Tuning a minibinder against an actinomycete phospholipase D-like protein

The target is a phospholipase D-like domain-containing protein from Actinomycetes, possibly a single domain of it.

Target sequence: MRTKPRNGLAIGDLLAAVLLSELCAPSAELWLVSGWLTDIPVLNNQTGQYDALVGEQRRSHLLLTDVLATIADRGAELHVAIRQVDHNERFAQRIIDRVDRGKVSVYRGADLHEKFLVGDDWLMKGSMNFTWNGVQVNEEHIDLEVGRQNAAQQRLELRTRWIEVE

Starting minibinder: MSEEELEKKAEEAKEKIKKAFKESEKNGGGFDSDFFDKIVKIFRDTVADLDGEDAIKILKMLKFPILDLVAFFIEN

The two are predicted to dock like this:
Amino acid sequence: MRTKPRNGLAIGDLLAAVLLSELCAPSAELWLVSGWLTDIPVLNNQTGQYDALVGEQRRSHLLLTDVLATIADRGAELHVAIRQVDHNERFAQRIIDRVDRGKVSVYRGADLHEKFLVGDDWLMKGSMNFTWNGVQVNEEHIDLEVGRQNAAQQRLELRTRWIEVE
Amino acid sequence: MSEEELEKKAEEAKEKIKKAFKESEKNGGGFDSDFFDKIVKIFRDTVADLDGEDAIKILKMLKFPILDLVAFFIEN
Repeated sequence: MRTKPRNGLAIGDLLAAVLLSELCAPSAELWLVSGWLTDIPVLNNQTGQYDALVGEQRRSHLLLTDVLATIADRGAELHVAIRQVDHNERFAQRIIDRVDRGKVSVYRGADLHEKFLVGDDWLMKGSMNFTWNGVQVNEEHIDLEVGRQNAAQQRLELRTRWIEVE
Repeated sequence: MSEEELEKKAEEAKEKIKKAFKESEKNGGGFDSDFFDKIVKIFRDTVADLDGEDAIKILKMLKFPILDLVAFFIEN
């Protein structure tokens, strides 16, 4: 891989692009896994640019929970696995409040080290946390795998770990 | 609008998205705010005269072009 200019490139921009693709055609099953999760702004909506995709009454900046709630409202089964720390409870509370009952499940673990987002046909993973600093400084490595097989395998492992124990 | 016409509009939008990305990457940007503004404009221009059902069909056709650009950018 040649060195790309990644100075100033926020992981949030890559996340925004993946979320934009989900707003175009939502996955049936979507997992967000993170040890440190902040409700970051992901889409600039100052002029209502995304209103056709997300609906009216959206803020000038769409936060991660705004976009995830829209995706869940459009049929996605949303699963959020987080480390059990106070910081993450604000995100958990927001997503539970914003998403219809039965469309989001939140799981808490003490030793959660994985950091990824996975849908039906893609898997985005890396060593970053979803934080303002991690997004802005771009200190983490990130990878996106497009394809149904790897995504399905990851979702199967997540279901085994977080759902089948219930 | 007919399926053939929607597919043609979607292909035109895909090409505009690819072109906008190449221009952004040439200038060292990639997935920056200027690129996203261009994408939103392409979406708006493409669906400006469509009803909501046809607009949704075109947006579904644009999901994988976007994902492929992200994957390409990450690897290159």

Every structure and verdict here reflects how a computer model sees the interface, and none is a laboratory measurement.

1. The first candidate makes two mutations in the starting binder, our initial reference: R44H and F64M. Arg44 hydrogen-bonds to the backbone of the target's Gly48 and leans on Gln49, while Phe64 covers the target's Asp121 and Val146. The pair is superior by the score and becomes the reference. His44 has no lasting contact, Met64 keeps Asp121, and the binder's Lys63 gains a salt bridge to that aspartate. A flexible methionine may leave the lysine more room, though neither mutation is tested alone.

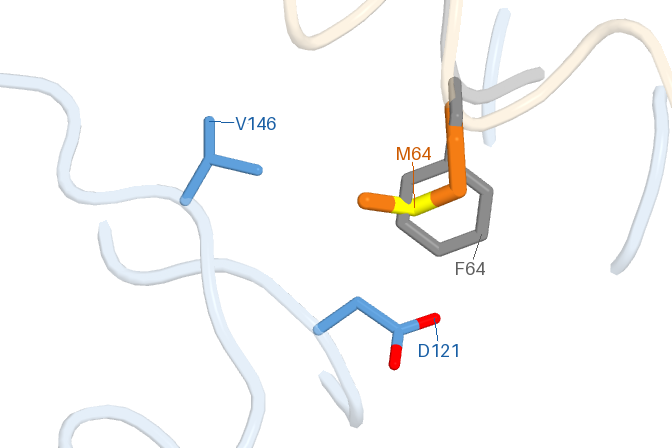
F64M beside the target's Asp121 and Val146, with the old side chain in gray, the new one in orange and target residues in blue. Each close-up shows one of several predicted models, with close polar atoms joined by dashes; only those that persist from model to model count as bonds in the text.

2. Next come S33K and F73L. Ser33, in a binder loop, grazes the target's Asn44, and Phe73, in the third helix, rests on the target's Leu9. By the score this candidate is far inferior, and the model cannot place it reliably. Losing the ring's broad nonpolar surface could be responsible, but so could the new charge in the loop.

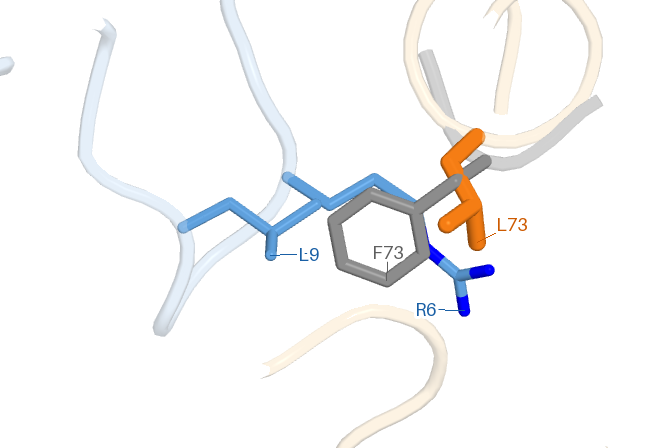
F73L with the target's Arg6 and Leu9.

3. G28Y, D68Y and A71M each enlarge a side chain. Gly28 has no consistent partner, Asp68 skims the target's Val146, and Ala71 lightly meets both Leu144 and Val146. The result is about level by the score, so the reference stays. Tyr68 now lies against Val146, Met71 against both nonpolar residues, and Tyr28 just reaches the target's Asn7. This edge seems to accept bulk without rewarding it.

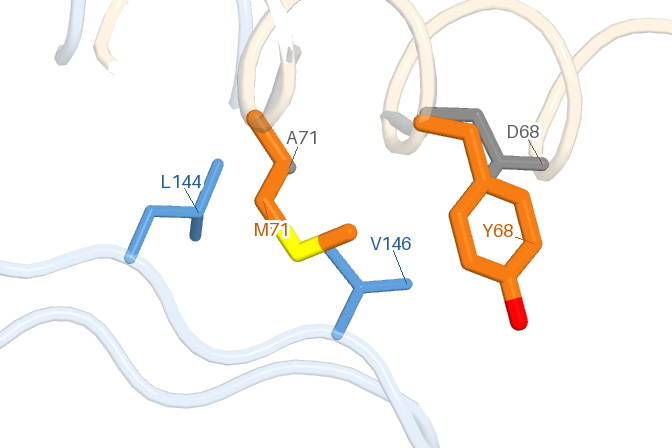
A71M and D68Y next to the target's Leu144 and Val146.

4. This candidate combines F36Y, F43L and L67A. In the binder's second helix, Phe36 sits on the target's Ala16, Ala17 and Leu20, and Phe43 on Leu20 and Cys24. Leu67, in the third, touches the target's Val18, Ser21, Trp122 and Val146. The combination is far inferior by the score, with no dependable binding arrangement. Three central nonpolar contacts change at once, so the blame cannot be divided.

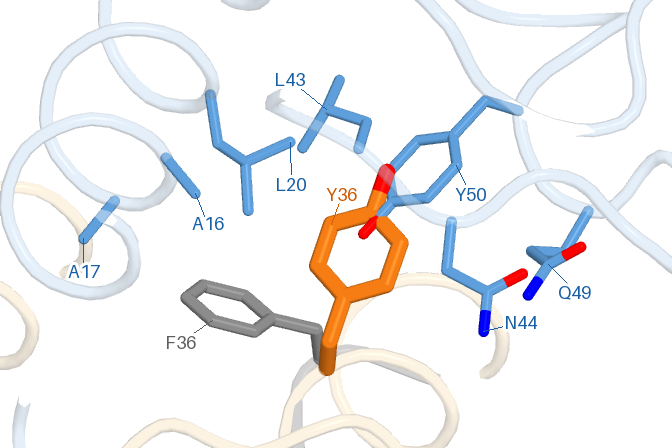
F36Y, overlaid on the reference pose, near the target's Ala16, Ala17 and Leu20.

5. F43I alone replaces the ring that lies on the target's Leu20 and Cys24. Isoleucine proves superior by the score, and this candidate takes over as the reference. Ile43 keeps Leu20 and trades Cys24 for Leu53, while the binder's Leu59 also reaches Leu53 and Ala71 settles on Val146. A few contacts go, including the binder's Asp37 hydrogen bond to Gln49. A compact, branched side chain probably fits between these target helices more comfortably than a ring.

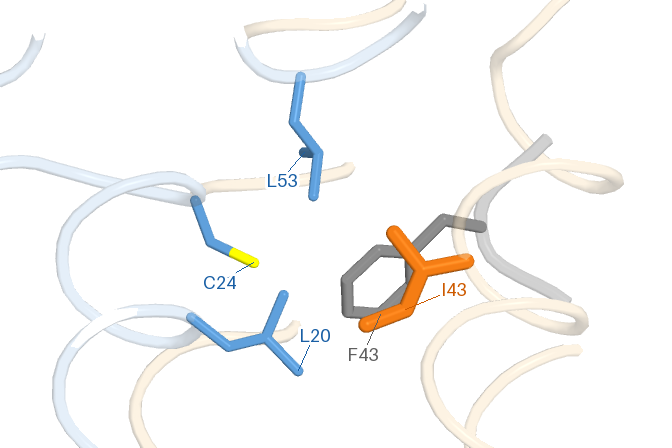
F43I among the target's Leu20, Cys24 and Leu53.

6. F36Y is now paired with I43L. Phe36 spans the target's Ala16, Ala17 and Leu20, and Ile43 bridges Leu20 and Leu53. The score rates the pair far inferior. Tyr36 holds only Ala17, Leu43 swaps Leu53 for Cys24, and the binder's Ile66 loses Leu20. A hydroxyl may sit poorly on this nonpolar helix face, or leucine's different branching may disturb the fit.

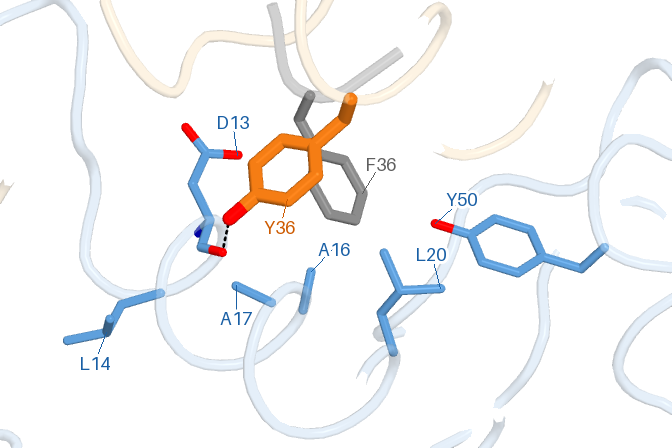
F36Y on the target helix carrying Ala16, Ala17 and Leu20.

7. The mutations here are V47L, L59I and K63A. Val47 brushes the target's Ala52, and Leu59 contacts Cys24 and Leu53. Lys63 lies along the target's Ser21 and Ala25, forms a salt bridge with Glu22, and hydrogen-bonds to Ser27 and the Ala25 backbone. This candidate is far inferior by the score and has no trustworthy docked position. Alanine can make none of lysine's polar links, which makes K63A the leading suspect, though the other two may contribute.

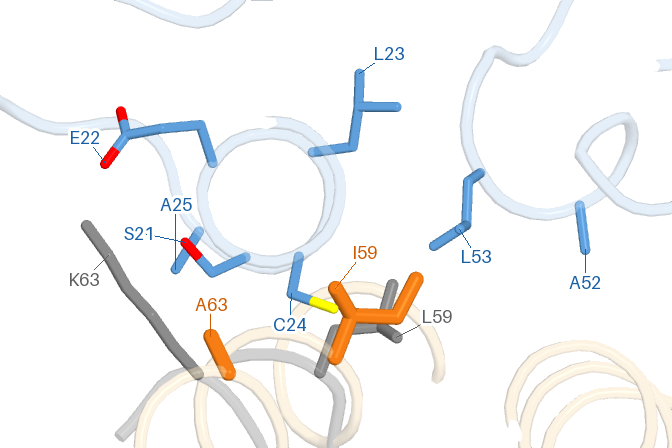
K63A and L59I, overlaid on the reference pose, with the target's Ser21, Glu22, Cys24, Ala25 and Leu53.

8. I43N, I66V and I74G alter three binder isoleucines. Ile43 touches the target's Leu20 and Leu53, Ile66 shares Leu20, and Ile74 meets Leu14 and Leu144. Together they are far inferior by the score, leaving the binder's placement uncertain. All three remove carbon that covers target leucines, and glycine may also loosen the binder's helix.

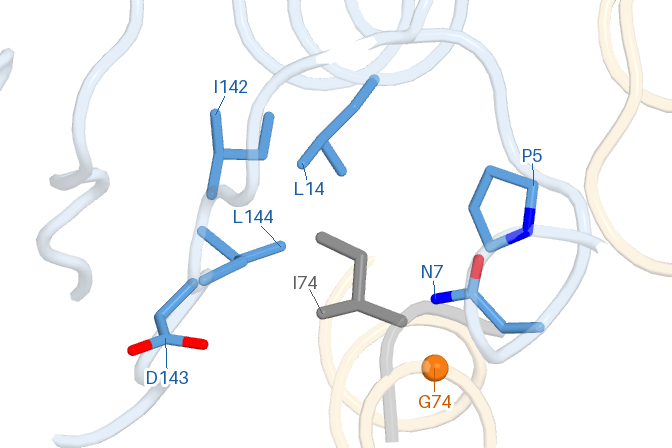
I74G near the target's Leu14, Ile142 and Leu144.

9. Another trio is D32N, V47I and L67F. Asp32 and Val47 make glancing contact with the target's Asp13 and Ala52, respectively, while Leu67 nestles against Ser21, Trp122 and Val146. On the score, the candidate comes out far inferior. Asn32 changes little, Ile47 engages Ala52 and Leu53, and Phe67 exchanges Val146 for Val18. Elsewhere, the binder's Ile43 loses Leu53, Lys63 loses Ser27 and Met64 loses Asp121. The larger side chains may be nudging their neighbors off the target.

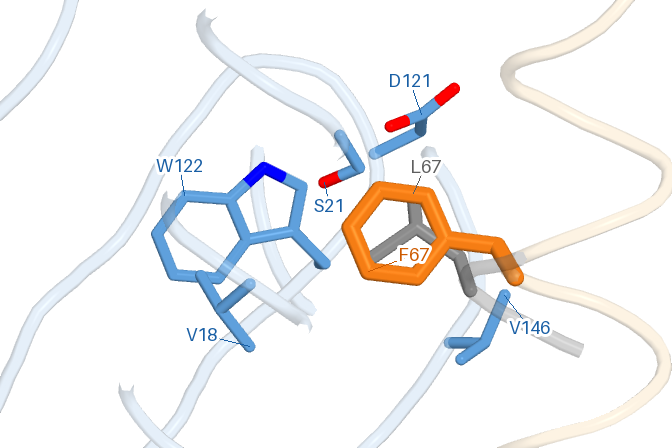
L67F with the target's Val18, Ser21, Trp122 and Val146.

10. F36Y is tried with A71G. Phe36 covers the target's Ala16, Ala17 and Leu20, and Ala71 sets its methyl against Val146. This pairing is far inferior by the score. Tyr36 gives up Ala16, Gly71 has no regular partner, and the binder's Val70 comes away from Leu144. Tyrosine at 36 has now featured in three poor candidates, but always with another plausible culprit, here a helix-weakening glycine.

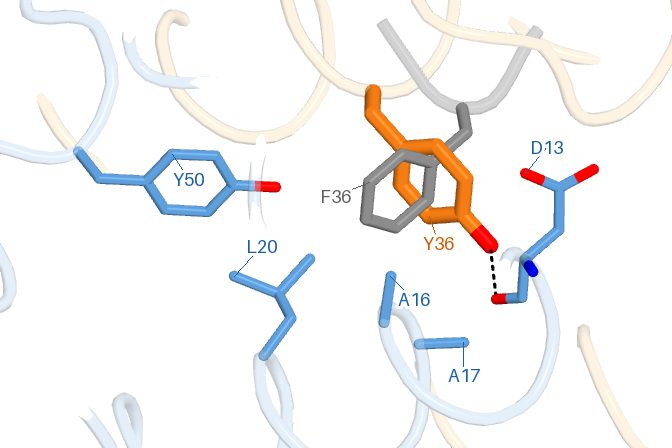
F36Y beside the target's Asp13, Ala16, Ala17 and Leu20.

11. L67E puts a carboxylate where leucine meets the target's Ser21, Trp122 and Val146. The mutant is inferior by the score. Its pose moves, and Glu67 retains only Val146. The binder's Lys63 finds hydrogen bonds to Ser21 but loses Ser27, while Met64 and Ile66 part from Asp121 and Leu20. A charge is probably unwelcome in this largely nonpolar spot, especially near the target's acidic Asp121.

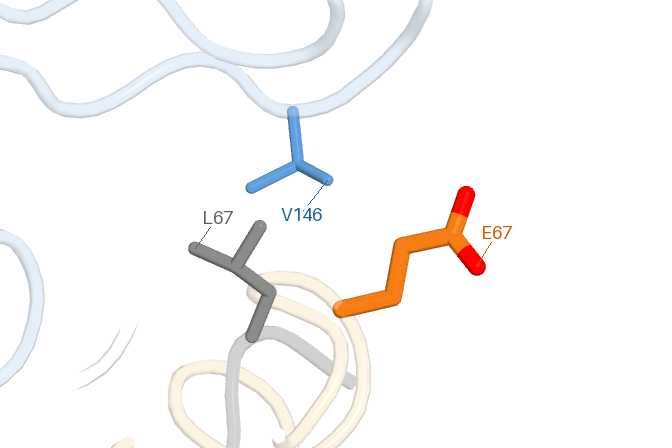
L67E and the target's Val146, with the old binder overlaid on the new pose.

12. H44Y enlarges a residue that only skirts the target's Gly48, Gln49 and Ala52. By the score, tyrosine is inferior. It does make firmer contact with Ala52, and the binder's Leu67 and Ile74 pick up Val18 and Met1, but Ile43 loses Leu53 and Ile66 loses Leu20. The big ring may gain at the rim at the expense of packing in the center.

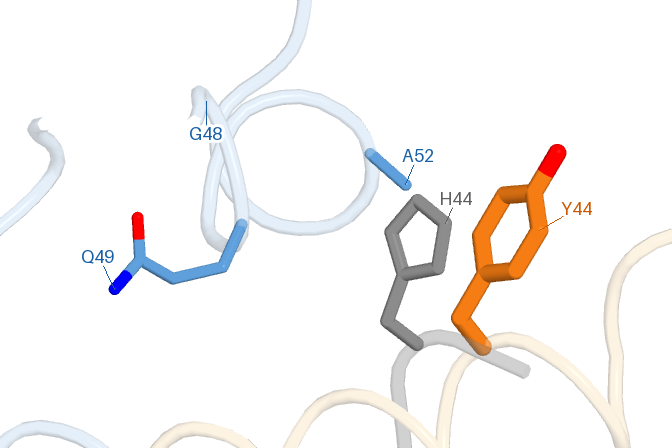
H44Y alongside the target's Gly48, Gln49 and Ala52.

13. The next candidate carries I43A, A48E and I66L. Ile43 rests against the target's Leu20 and Leu53, the binder's Ala48 grazes Ala52, and Ile66 touches Leu20. It is far inferior by the score, and no convincing complex emerges. Alanine at 43 would leave a gap over the two leucines, although the added charge and the reshaped residue 66 could matter too.

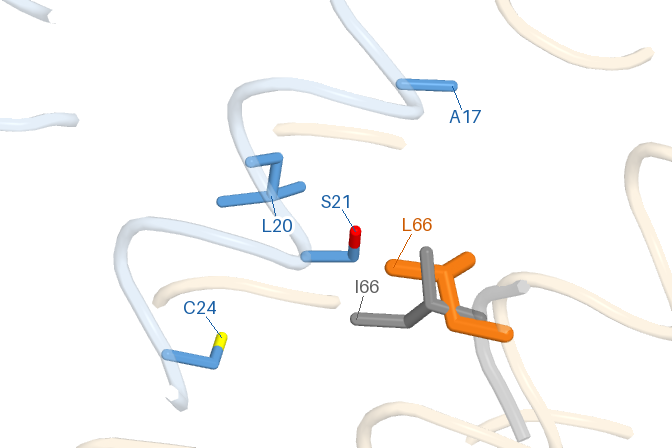
I66L with the target's Ala17, Leu20, Ser21 and Cys24.

14. L67A, by itself this time, trims the side chain that contacts the target's Ser21, Trp122 and Val146. The single mutation is far inferior by the score. The binder shifts, Ala67 scarcely reaches Val146, Lys63 loses Ser21 and Ser27, and Met64 leaves Asp121. Leucine appears to anchor this stretch of helix. Alanine costs more than glutamate did, suggesting that filling the space matters as well as being nonpolar.

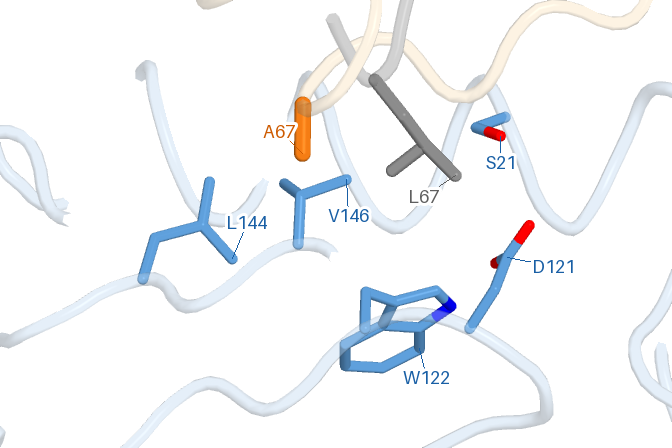
L67A facing the target's Ser21, Trp122 and Val146.

15. L59D and K60Q change adjacent binder residues. Leu59 lies on the target's Cys24 and Leu53, and Lys60 on Ala25. The score puts this candidate far below the reference. Gln60 keeps Ala25, but Asp59 holds only Cys24. Although the binder's Ile39 gains Leu20, Ile43 and Ile66 both lose it, and Ile43 loses Leu53 too. A charge at the edge of this leucine cluster is the likelier cause.

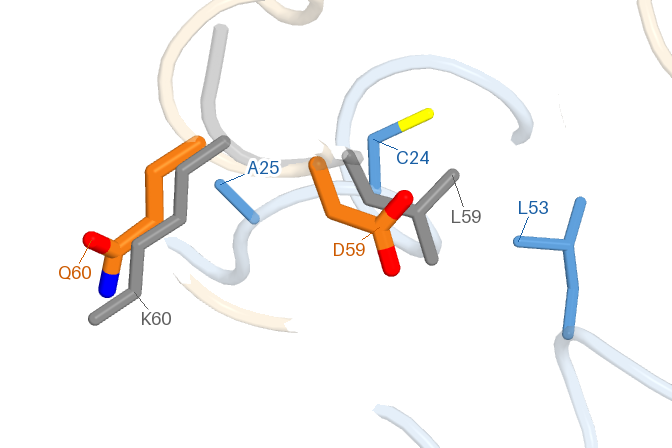
L59D and K60Q by the target's Cys24, Ala25 and Leu53.

16. V40W, L67V and I74T touch three separate patches. Val40 meets the target's Gln49 and Tyr50, Leu67 meets Ser21, Trp122 and Val146, and Ile74 meets Leu14 and Leu144. The set is far inferior by the score, and the model cannot say with confidence where the binder sits. Tryptophan may crowd its site, valine may underfill its own, and threonine brings a hydroxyl to two leucines.

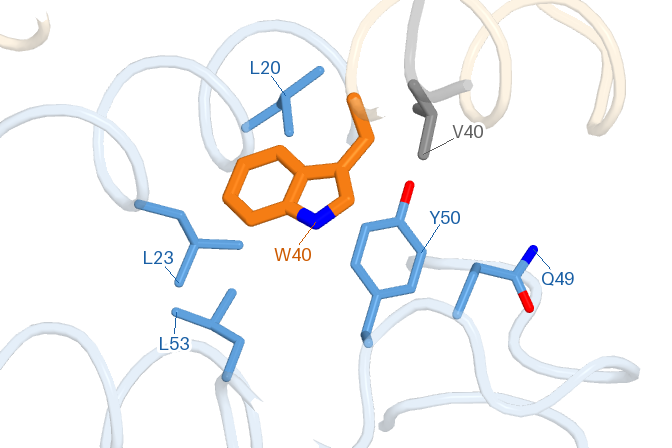
V40W with the target's Leu20, Gln49, Tyr50 and Leu53.

17. K63Y replaces the lysine that runs past the target's Ser21 to pair with Glu22 and hydrogen-bond to Ser27 and the Ala25 backbone. Tyrosine is far inferior by the score, yielding no reliable placement. With nothing else changed, the loss belongs to this position. As with alanine earlier, the likely problem is the absence of a positive charge on a long, flexible chain.

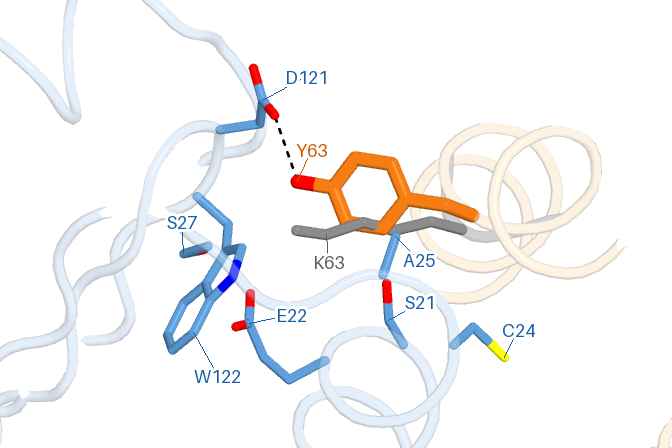
K63Y near the target's Ser21, Glu22, Ala25 and Ser27.

18. This candidate brings together S33P, H44T and V70T. Ser33 lightly touches the target's Asp13, His44 skims Gly48, Gln49 and Ala52, and Val70 sits on Leu144. The trio is superior by the score and becomes the reference. Thr44 rests on Ala52, and Thr70 adds Ala17 while keeping Leu144. The binder's Asp37 regains its hydrogen bond to Gln49 and Ile39 returns to Leu20, though Phe31 loses Ala17, Phe36 loses Leu20 and Ile43 loses Leu53. Pro33 has no persistent contact but may stiffen the loop. No mutation can take individual credit.

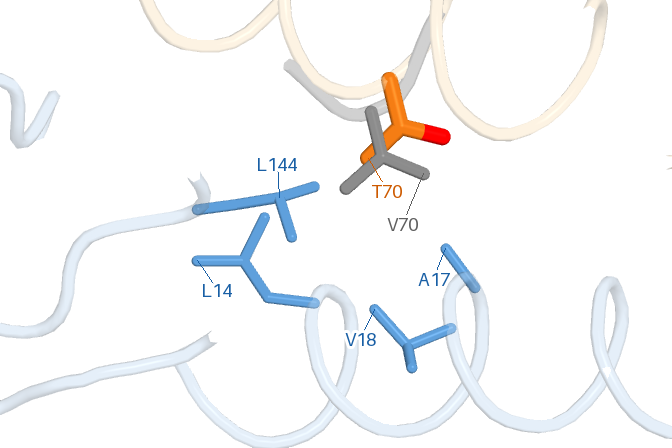
V70T among the target's Leu14, Ala17, Val18 and Leu144.

That last candidate is the best overall, far superior to the start by the score and with a confidently predicted interface. It carries S33P, F43I, R44T, F64M and V70T.

Final sequence: MSEEELEKKAEEAKEKIKKAFKESEKNGGGFDPDFFDKIVKIITDTVADLDGEDAIKILKMLKMPILDLTAFFIEN

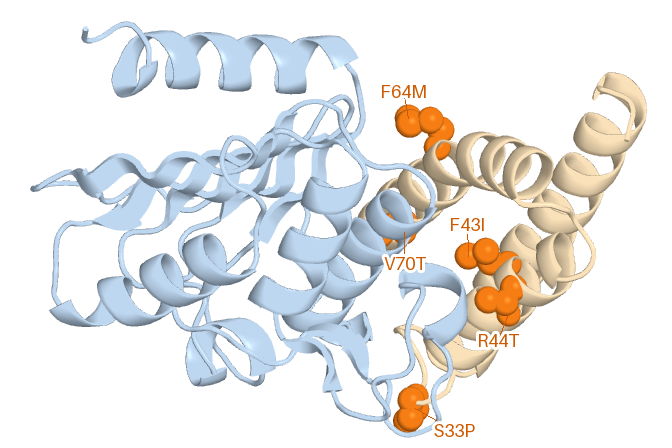
The whole final complex, with the target in pale blue, the binder in pale orange and side chains that differ from the start as orange spheres.

The predictions favor a binder that lays two mostly nonpolar helices along the target's helix from Asp13 to Cys24. Single mutations give the firmest lessons. Binder position 67 prefers leucine against the target's Val18, Ser21, Trp122 and Val146. Position 63 prefers lysine, reaching Glu22, Ser27 and the Ala25 backbone. Position 43 does better with isoleucine than phenylalanine over Leu20.

Combined mutations suggest, less firmly, keeping the binder's Phe36 over Ala16 and Ala17, Leu59 over Cys24 and Leu53, Ile74 over Leu14 and Leu144, and the ring at 73. The top design also has threonines at 44 and 70, methionine at 64 and proline at 33.

The predictions argue against alanine or glutamate at 67 and tyrosine at 44 or 63, and more tentatively against polar side chains at 43 and 59 or glycine in the third helix. Extra bulk at 68 and 71 appears tolerated but brings no clear predicted gain.